A tyrosine flanked by leucine and alanine marked the helical face at the centre of this site, with charged residues around its rim. The target was a molybdate transport system substrate-binding protein from Pseudomonadota, and the binder was an 85-residue minibinder. All structures and binding outcomes came from computational prediction, not measurement.

Target: MGKIVHAVEINVLSGAAVEPGLHAAADIYRKQTGNQVKIAFATTPEMRRLVGEGVAPDVWIAPPAALDEFATSGRVDAAARVLLGRVGVGVAIRDGARKPDVSTVDAFKRAVLDADAVIYNRASSGLYVEALLQRLGLAEQIQAKTRRYIGTDMIGPLINGQGREIGFMPVVQILNWRGRGLQLAGPLPADIQHHTTYAAAPAPGSAGGLGFVRYLGTPEAKAVFARAGVE

Starting binder: MSLKEVFLKFKPFIEKINKELGLEYDEVVEFFDEMKDDPEQNRDEFIIVIEKVFKELFKENPDELKEYKGEIEKLKEELKEVKKR

In silico complex, binder last:
Amino acid sequence: MGKIVHAVEINVLSGAAVEPGLHAAADIYRKQTGNQVKIAFATTPEMRRLVGEGVAPDVWIAPPAALDEFATSGRVDAAARVLLGRVGVGVAIRDGARKPDVSTVDAFKRAVLDADAVIYNRASSGLYVEALLQRLGLAEQIQAKTRRYIGTDMIGPLINGQGREIGFMPVVQILNWRGRGLQLAGPLPADIQHHTTYAAAPAPGSAGGLGFVRYLGTPEAKAVFARAGVE
Amino acid sequence: MSLKEVFLKFKPFIEKINKELGLEYDEVVEFFDEMKDDPEQNRDEFIIVIEKVFKELFKENPDELKEYKGEIEKLKEELKEVKKR
């Protein structure tokens, strides 16, 4: 058996949106270094609560403003952070469905009006989408065909649909379902897109955390995140 | 007062209506935290969400939330001023 008495254990607390890329990058890092990487996922509000309870991971992965906030409590070395990229919202359809044109705001509006169902979650991206559809003047027209779900409960209705169902979810999640029943019709047009930025930062004084954060900034790790849909 | 501080004061009421209205406290707070990272393009959407959430909160809890109405109105005005700039 390999001895791990000298292996560094690195505890990571991360936003869930970067999960596929983070797992892949951590697998490479474990193989390269022999270090143990343990990852837990939380929303930013959950992280804020855990900071207040004294939880002290070696690495935090969250939006930059949250990392700055946590730095004021001494939990984060924000100066050592590495930008991972940003995650936008996309239009999902089932495999085998005809891709609607969503490349411009006008095309997007037509796609929404032509759809047989409009499917999205109740999470933060769903709150954005709901408000966007209201601002675009579409909400009343699509009310009868709009279906809201909690979490991954929205996936089944999309995959098993019989018509022109369209869904909204983070691009990274659509790509995570690639080859498993979903395809990306396209990101939201730039003029109506919403991005969430993620960065990684170590705890102050954590050599193991600093090492992993620096790895996440390498071209290799950035390519892994890019393949997962992080821009 | 920050949006975070407003939601901390309203957490018990949000949790009370959560199951019936599908509003998740942590999801709402995360949405408002995202505004700080990308405020320029999406401010209209954030204001719409704020107004909808508080409208539902006051609809379901009018007497319990009356004392917080002024604080919420001030936050809504602050967001509108940031949007204009």
């Amino acid at each position: 058996m390999g001895k791990i008495v000298h292996a560094v254990e690195i505890n990571v607390l991360s936003g869930a949106a970067v999960e596929p890329g983070l797992h892949a990058a951590a697998d490479i890092y474990r193989k390269q270094t022999g270090n143990q990487v343990k990852i837990a996922f939380a929303t930013t509000p959950e992280m804020r609560r855990l900071v207040g309870e004294g939880v002290a991971p070696d690495v935090w992965i969250a939006p930059p403003a949250a990392l700055d906030e946590f730095a004021t409590s001494g939990r984060v070395d924000a100066a050592a952070r590495v930008l991972l990229g940003r995650v936008g919202v996309g239009v999902a359809i089932r495999d085998g469905a005809r891709k609607p044109d969503v490349s411009t705001v006008d095309a997007f509006k037509r796609a929404v009006l032509d759809a047989d169902a409009v499917i999205y979650n109740r999470a933060s991206s769903g709150l954005y989408v709901e408000a966007l559809l209201q601002r675009l003047g579409l909400a009343e027209q699509i009310q009868a065909k709009t279906r809201r779900y909690i979490g991954t409960d929205m996936i089944g209705p999309l995959i098993n649909g019989q018509g022109r169902e369209i869904g909204f979810m983070p691009v990274v999640q659509i790509l995570n379902w690639r080859g498993r029943g979903l395809q990306l019709a396209g990101p939201l047009p730039a003029d109506i897109q919403h991005h969430t930025t993620y960065a990684a930062a170590p705890a102050p004084g954590s050599a193991g955390g600093l090492g992993f954060v620096r790895y996440l900034g390498t071209p290799e790790a950035k390519a892994v995140f890019a393949r997962a849909g992080v821009e | 007062m920050s949006l975070k501080e407003v939601f901390l004061k309203f957490k018990p009421f949000i949790e009370k209506i959560n199951k019936e209205l599908g509003l998740e406290y942590d999801e709402v707070v995360e949405f408002f935290d995202e505004m700080k990272d990308d405020p320029e393009q999406n401010r209209d959407e954030f204001i719409i969400v704020i107004e909808k959430v508080f409208k539902e909160l006051f609809k379901e809890n009018p007497d319990e939330l009356k004392e917080y109405k002024g604080e919420i109105e001030k936050l809504k005005e602050e967001l509108k001023e940031v949007k204009k700039r």

Each candidate was made from the parent, the best design so far, and compared with it. Edited residues belong to the binder, and their contact partners to the target.

## Candidate 1

In D26N/D33Q/E45D, D26 had grazed P45, D33 had a salt bridge to R48, and E45 lay against Y128, A131 and L132 while pairing with R135. The variant seemed, by prediction, to bind far more weakly. No reliable pose emerged. Neutralizing one carboxylate and shortening another may have disrupted the arginine pairings.

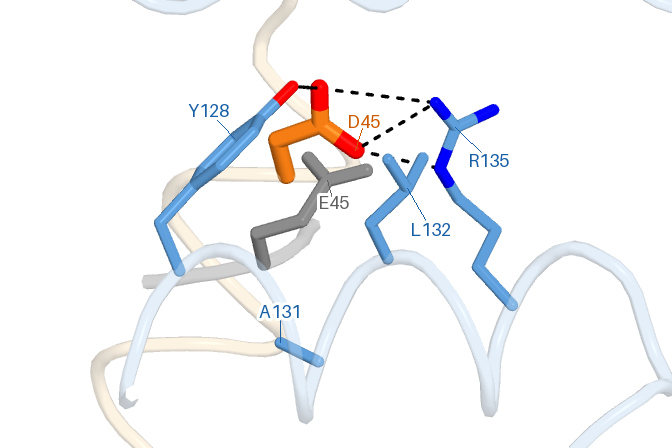
E45D beside target Y128, A131, L132 and R135, with the old side chain gray, the new one orange and target residues blue. In every panel, a dashed line is a polar contact in that particular model; the description keeps to bonds found in a majority of the models.

## Candidate 2

The edits were P39A/E45I/V49T. P39 had no lasting contact, E45 paired with R135, and V49 touched L127. Predicted binding was about unchanged. I45 kept the same neighbours without the salt bridge, and T49 only brushed L127 and A131. New contacts from binder M35 to Y128 and H194 may have offset the losses. The parent stayed.

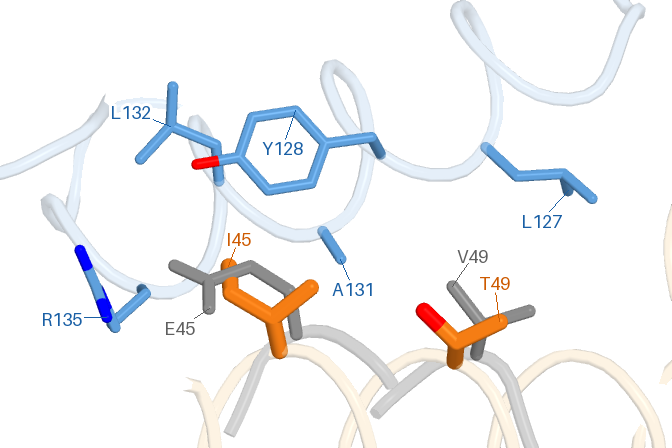
E45I and V49T with target L127, Y128, A131, L132 and R135.

## Candidate 3

D44E lengthened a loop residue resting against R135. The variant was expected to bind more strongly. E44 added a salt bridge to R135, probably because the extra methylene brought its carboxylate within reach. This became the parent.

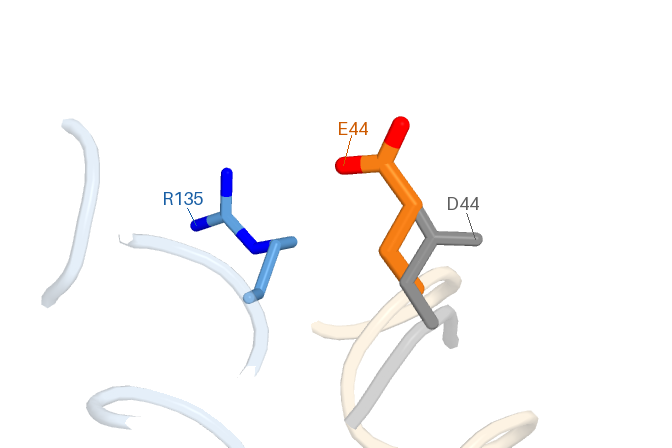
D44E with target R135.

## Candidate 4

D26Y/F31I/Q41Y altered light contacts with P45 (D26) and H195 (Q41), and the second-helix ring set against L127, Y128 and H194 (F31). The computed change in binding was a large decrease. The variant could not be placed reliably. Isoleucine may have filled the ring's space poorly, though either tyrosine could also have interfered.

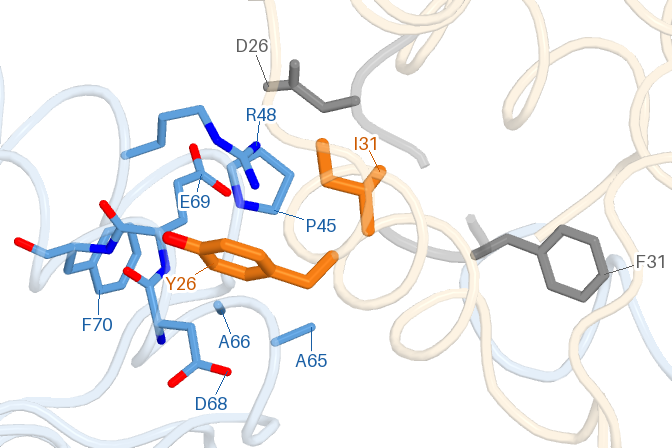
F31I and D26Y laid onto the parent's pose, near target P45, R48, A65 and E69.

## Candidate 5

Before V29I/F31Y/N42Y, V29 touched P45, F31 met L127, Y128 and H194, and N42 touched Y128 and hydrogen-bonded to H194 and the Q193 backbone. With these edits, modelled binding appeared greatly diminished. Without a dependable pose, the cause remained unclear.

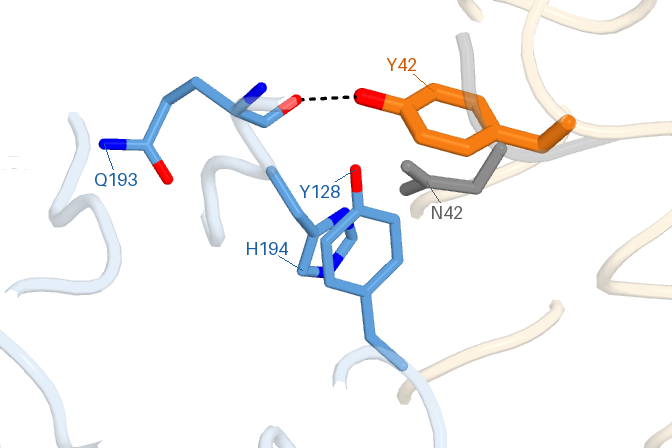
N42Y with target Y128, Q193 and H194.

## Candidate 6

E45I alone replaced the loop glutamate that lay along Y128, A131 and L132 and paired with R135. The predictions suggested much weaker binding, with no trustworthy pose. The salt bridge may have mattered in this parent, although candidate 2 had tolerated its loss alongside other edits.

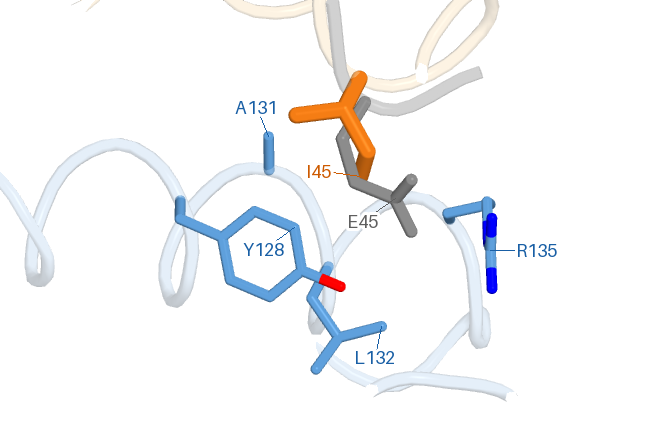
E45I with target Y128, A131, L132 and R135.

## Candidate 7

E30L/F31T/E45Y changed the residues facing T43 and P45 (E30), L127 and Y128 (F31), and A131 and R135 (E45). The predicted outcome was a steep decline, and the pose was unresolved. Losing both an aromatic ring and a salt bridge plausibly removed too much support.

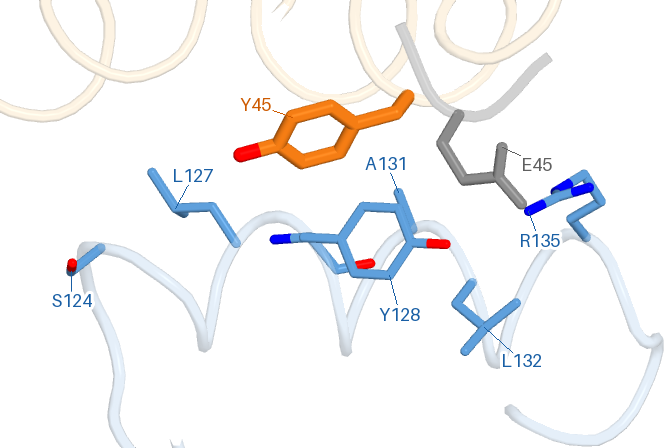
E45Y amid target L127, Y128, A131, L132 and R135.

## Candidate 8

In E27F/E30V/D37V, E27 had touched A123 and L127, E30 had met T43 and P45, and D37 had hydrogen-bonded to the A65 backbone. Much weaker binding was expected, and no placement was convincing. Valine could not make that hydrogen bond and suits helices poorly, which may have contributed.

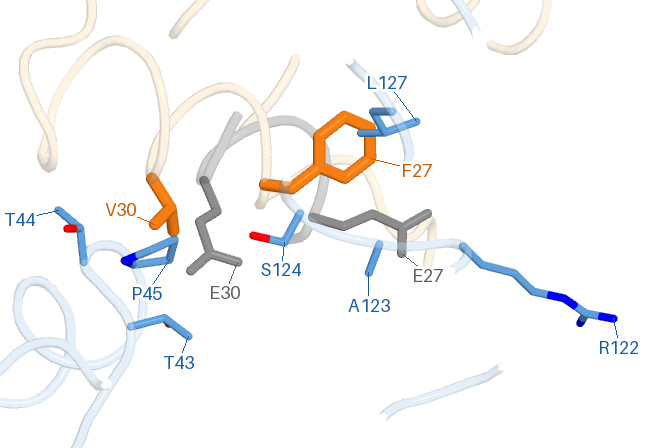
E30V and E27F laid onto the parent's pose, near target T43, P45, A123 and L127.

## Candidate 9

F31Y/D37S/E45A altered the ring against L127 and Y128, the hydrogen bond to A65 and a salt bridge to R135, respectively. Computed binding fell sharply. With the pose uncertain, no single edit could be blamed.

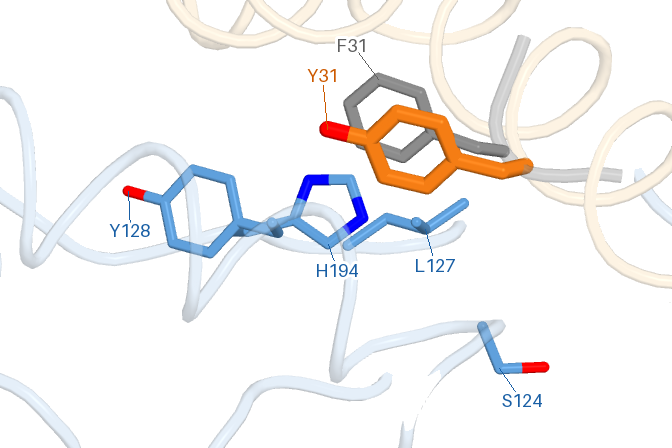
F31Y with target S124, L127, Y128 and H194.

## Candidate 10

V28I/E30N/F31W involved V28, which skimmed L127, E30 beside T43 and P45, and F31 against L127, Y128 and H194. Predicted binding appeared much reduced, and the model settled on no clear pose. Tryptophan may have been too bulky, but it was not tested alone.

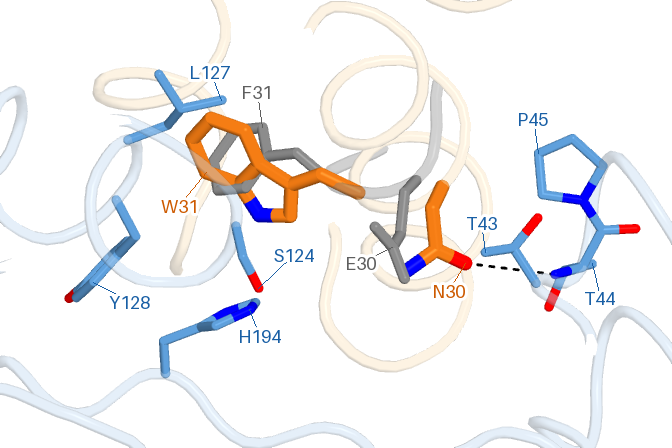
E30N and F31W with target T43, P45, L127, Y128 and H194.

## Candidate 11

Before N42Y/I47L/K52N, N42 touched Y128 and hydrogen-bonded to Q193 and H194, I47 had no regular partner, and K52 paired with E130. The variant seemed, in the model, to bind far more strongly. Y42 lay against H194, N52 hydrogen-bonded to Q134, and L47 stayed off the interface. Ring contact with histidine may have helped, but the edits shared the credit, and N42Y had also been in candidate 5. This became the parent.

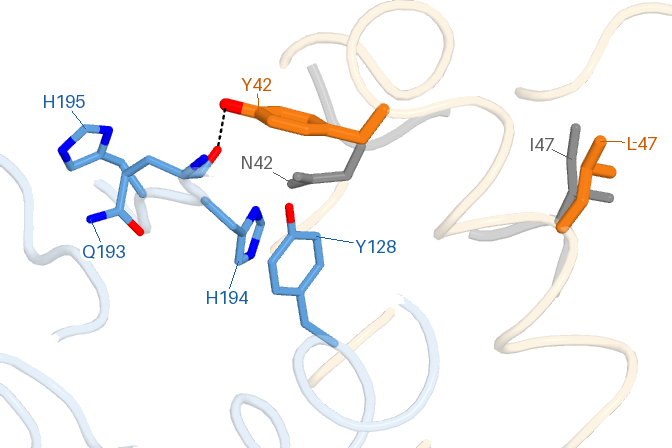
N42Y and I47L with target Y128, Q193, H194 and H195.

## Candidate 12

The edits were E27T/V29I/P62G. E27 touched A123, V29 touched P45, and P62 lay outside the interface. Predicted binding declined. T27 added L127 and I29 kept P45, so the contacts did not explain the loss. Glycine might have loosened the binder's fifth helix.

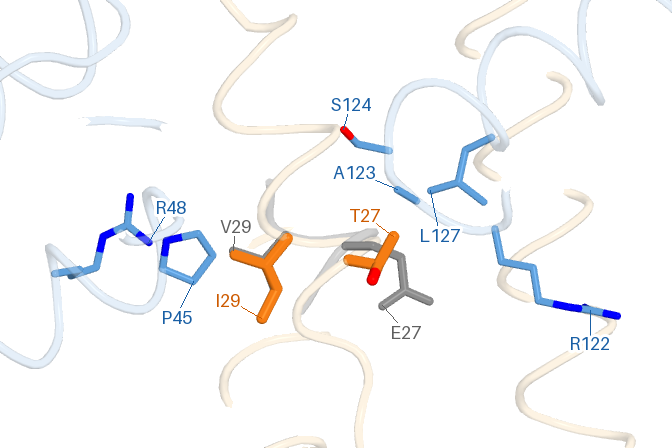
E27T and V29I with target P45, R48, A123 and L127.

## Candidate 13

In E27H/K36I/E45I, E27 had touched A123, K36 had no persistent contact, and E45 had paired with R135. The variant was expected to bind more strongly. H27 reached both A123 and L127, I45 lay against Y128, A131 and R135, and I36 found no partner. Binder D37 regained its hydrogen bond to A65, while E44 lost its salt bridge. Better coverage of the nonpolar face may have outweighed the lost charge pairs, though candidate 6 argued against crediting I45 alone. This became the parent.

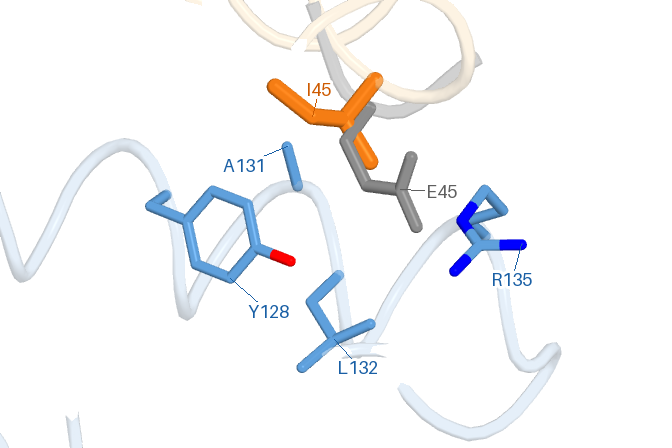
E45I with target Y128, A131, L132 and R135.

## Candidate 14

Before H27T/V28A/D33E, H27 covered A123 and L127, V28 grazed L127, and D33 touched T44 and paired with R48. The computed change in binding was a large decrease. E33 kept R48 but left T44, T27 only brushed its neighbours, and binder D37 lost its hydrogen bond. The second helix probably sat less snugly.

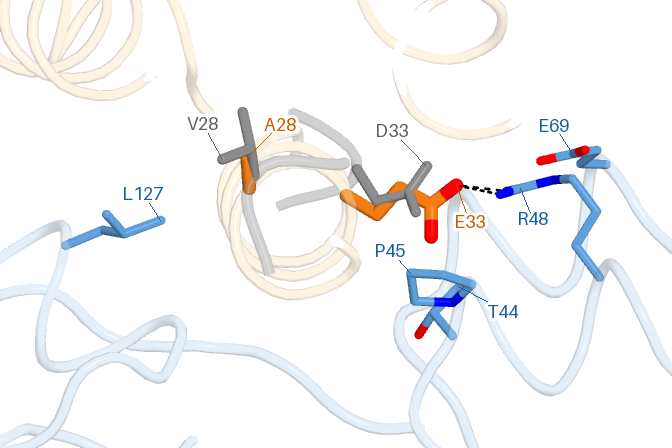
D33E and V28A with target T44, P45, R48, E69 and L127.

## Candidate 15

E24K/H27T/F31Y changed a loop residue without steady contact (E24) and the rings meeting A123 and L127 (H27) and S124, L127 and Y128 (F31). Modelled binding appeared greatly diminished. T27 lost L127, Y31 lost S124, and binder E34 and Q41 lost hydrogen bonds. The added hydroxyl at 31 may have disturbed a close fit.

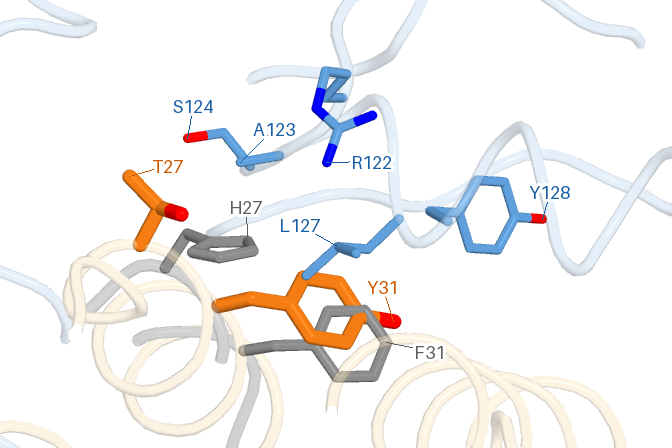
F31Y and H27T with target A123, S124, L127 and Y128.

## Candidate 16

In V28A/F31Y/Q41K, V28 had skimmed L127, F31 had met S124, L127 and Y128, and Q41 had touched H194 and hydrogen-bonded to the H195 backbone. The predictions suggested far weaker binding. Y31 shifted to Y128 and H194, K41 merely grazed Q193, and binder H27 lost L127. Uncovering that leucine and losing the backbone bond were plausible causes.

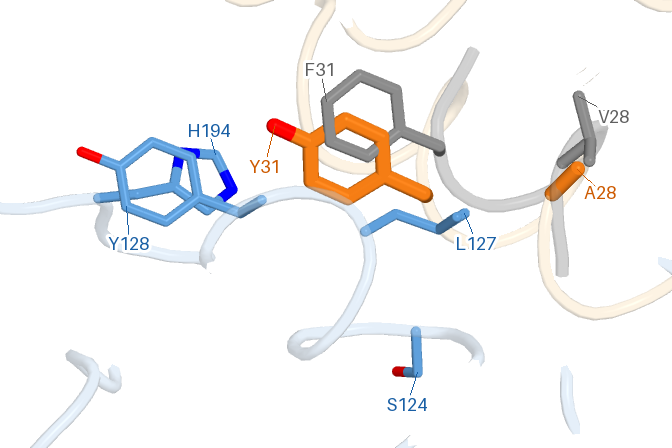
F31Y and V28A with target S124, L127, Y128 and H194.

## Candidate 17

H27D/D37E/Q41K replaced the ring on A123 and L127 (H27) and the hydrogen-bond partners of the A65 (D37) and H195 (Q41) backbones. The predicted outcome was a steep decline. D27 made only faint contact, E37 touched A65 without bonding, and K41 bonded to the Q193 backbone instead. A carboxylate probably suited the nonpolar patch poorly, and the longer side chains may have misplaced their polar tips.

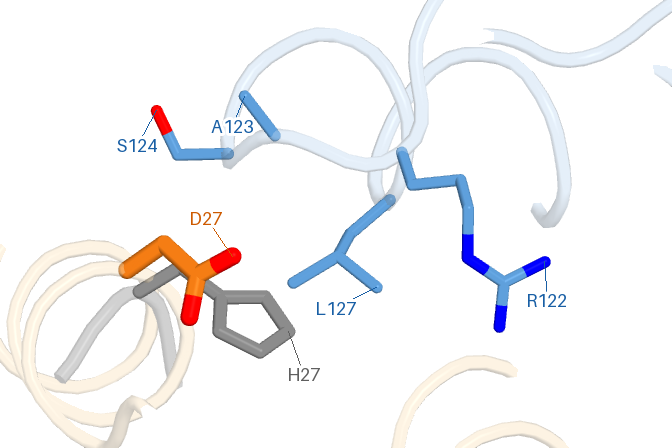
H27D with target R122, A123, S124 and L127.

## What the target wanted

Candidate 13 was the best design, carrying E27H/K36I/N42Y/D44E/E45I/I47L/K52N. It had a confidently modelled interface and was predicted to bind far more strongly than the start.

Final binder: MSLKEVFLKFKPFIEKINKELGLEYDHVVEFFDEMIDDPEQYREIFLIVIENVFKELFKENPDELKEYKGEIEKLKEELKEVKKR

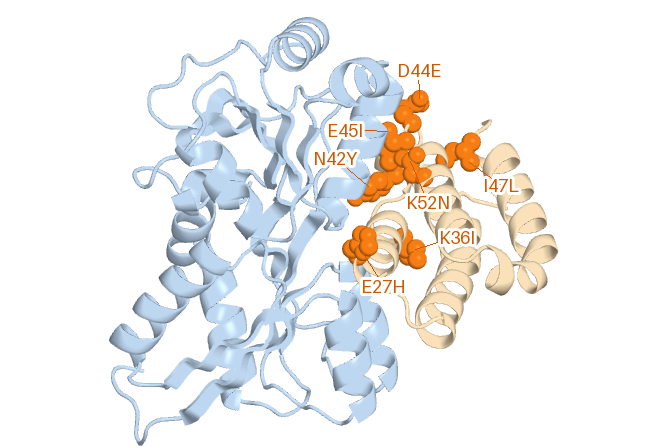
The final complex, with the target pale blue, the binder pale orange and the changed side chains as orange spheres.

The predictions favored rings and aliphatic side chains over the target's face from A123 to R135: binder H27, F31, I45, I48 and V49, with Y42 bridging Y128 and H194. Around these, they favored polar side chains of suitable length, with D33 at R48, E34 at S124, D37 and Q41 at the A65 and H195 backbones, and N52 at Q134. Binder V29 and E30 covered P45. Glutamate at 44 was the only gain shown by a lone edit, although its salt bridge to R135 did not persist.

The predictions disfavored every candidate that replaced binder F31, even with tyrosine, and those that changed E30, D33, D37 or Q41 or put threonine or aspartate at 27. All carried several edits, so these warnings remained inferences. Position 45 depended on context: isoleucine belonged to the best design, yet on its own it had sharply lowered predicted binding.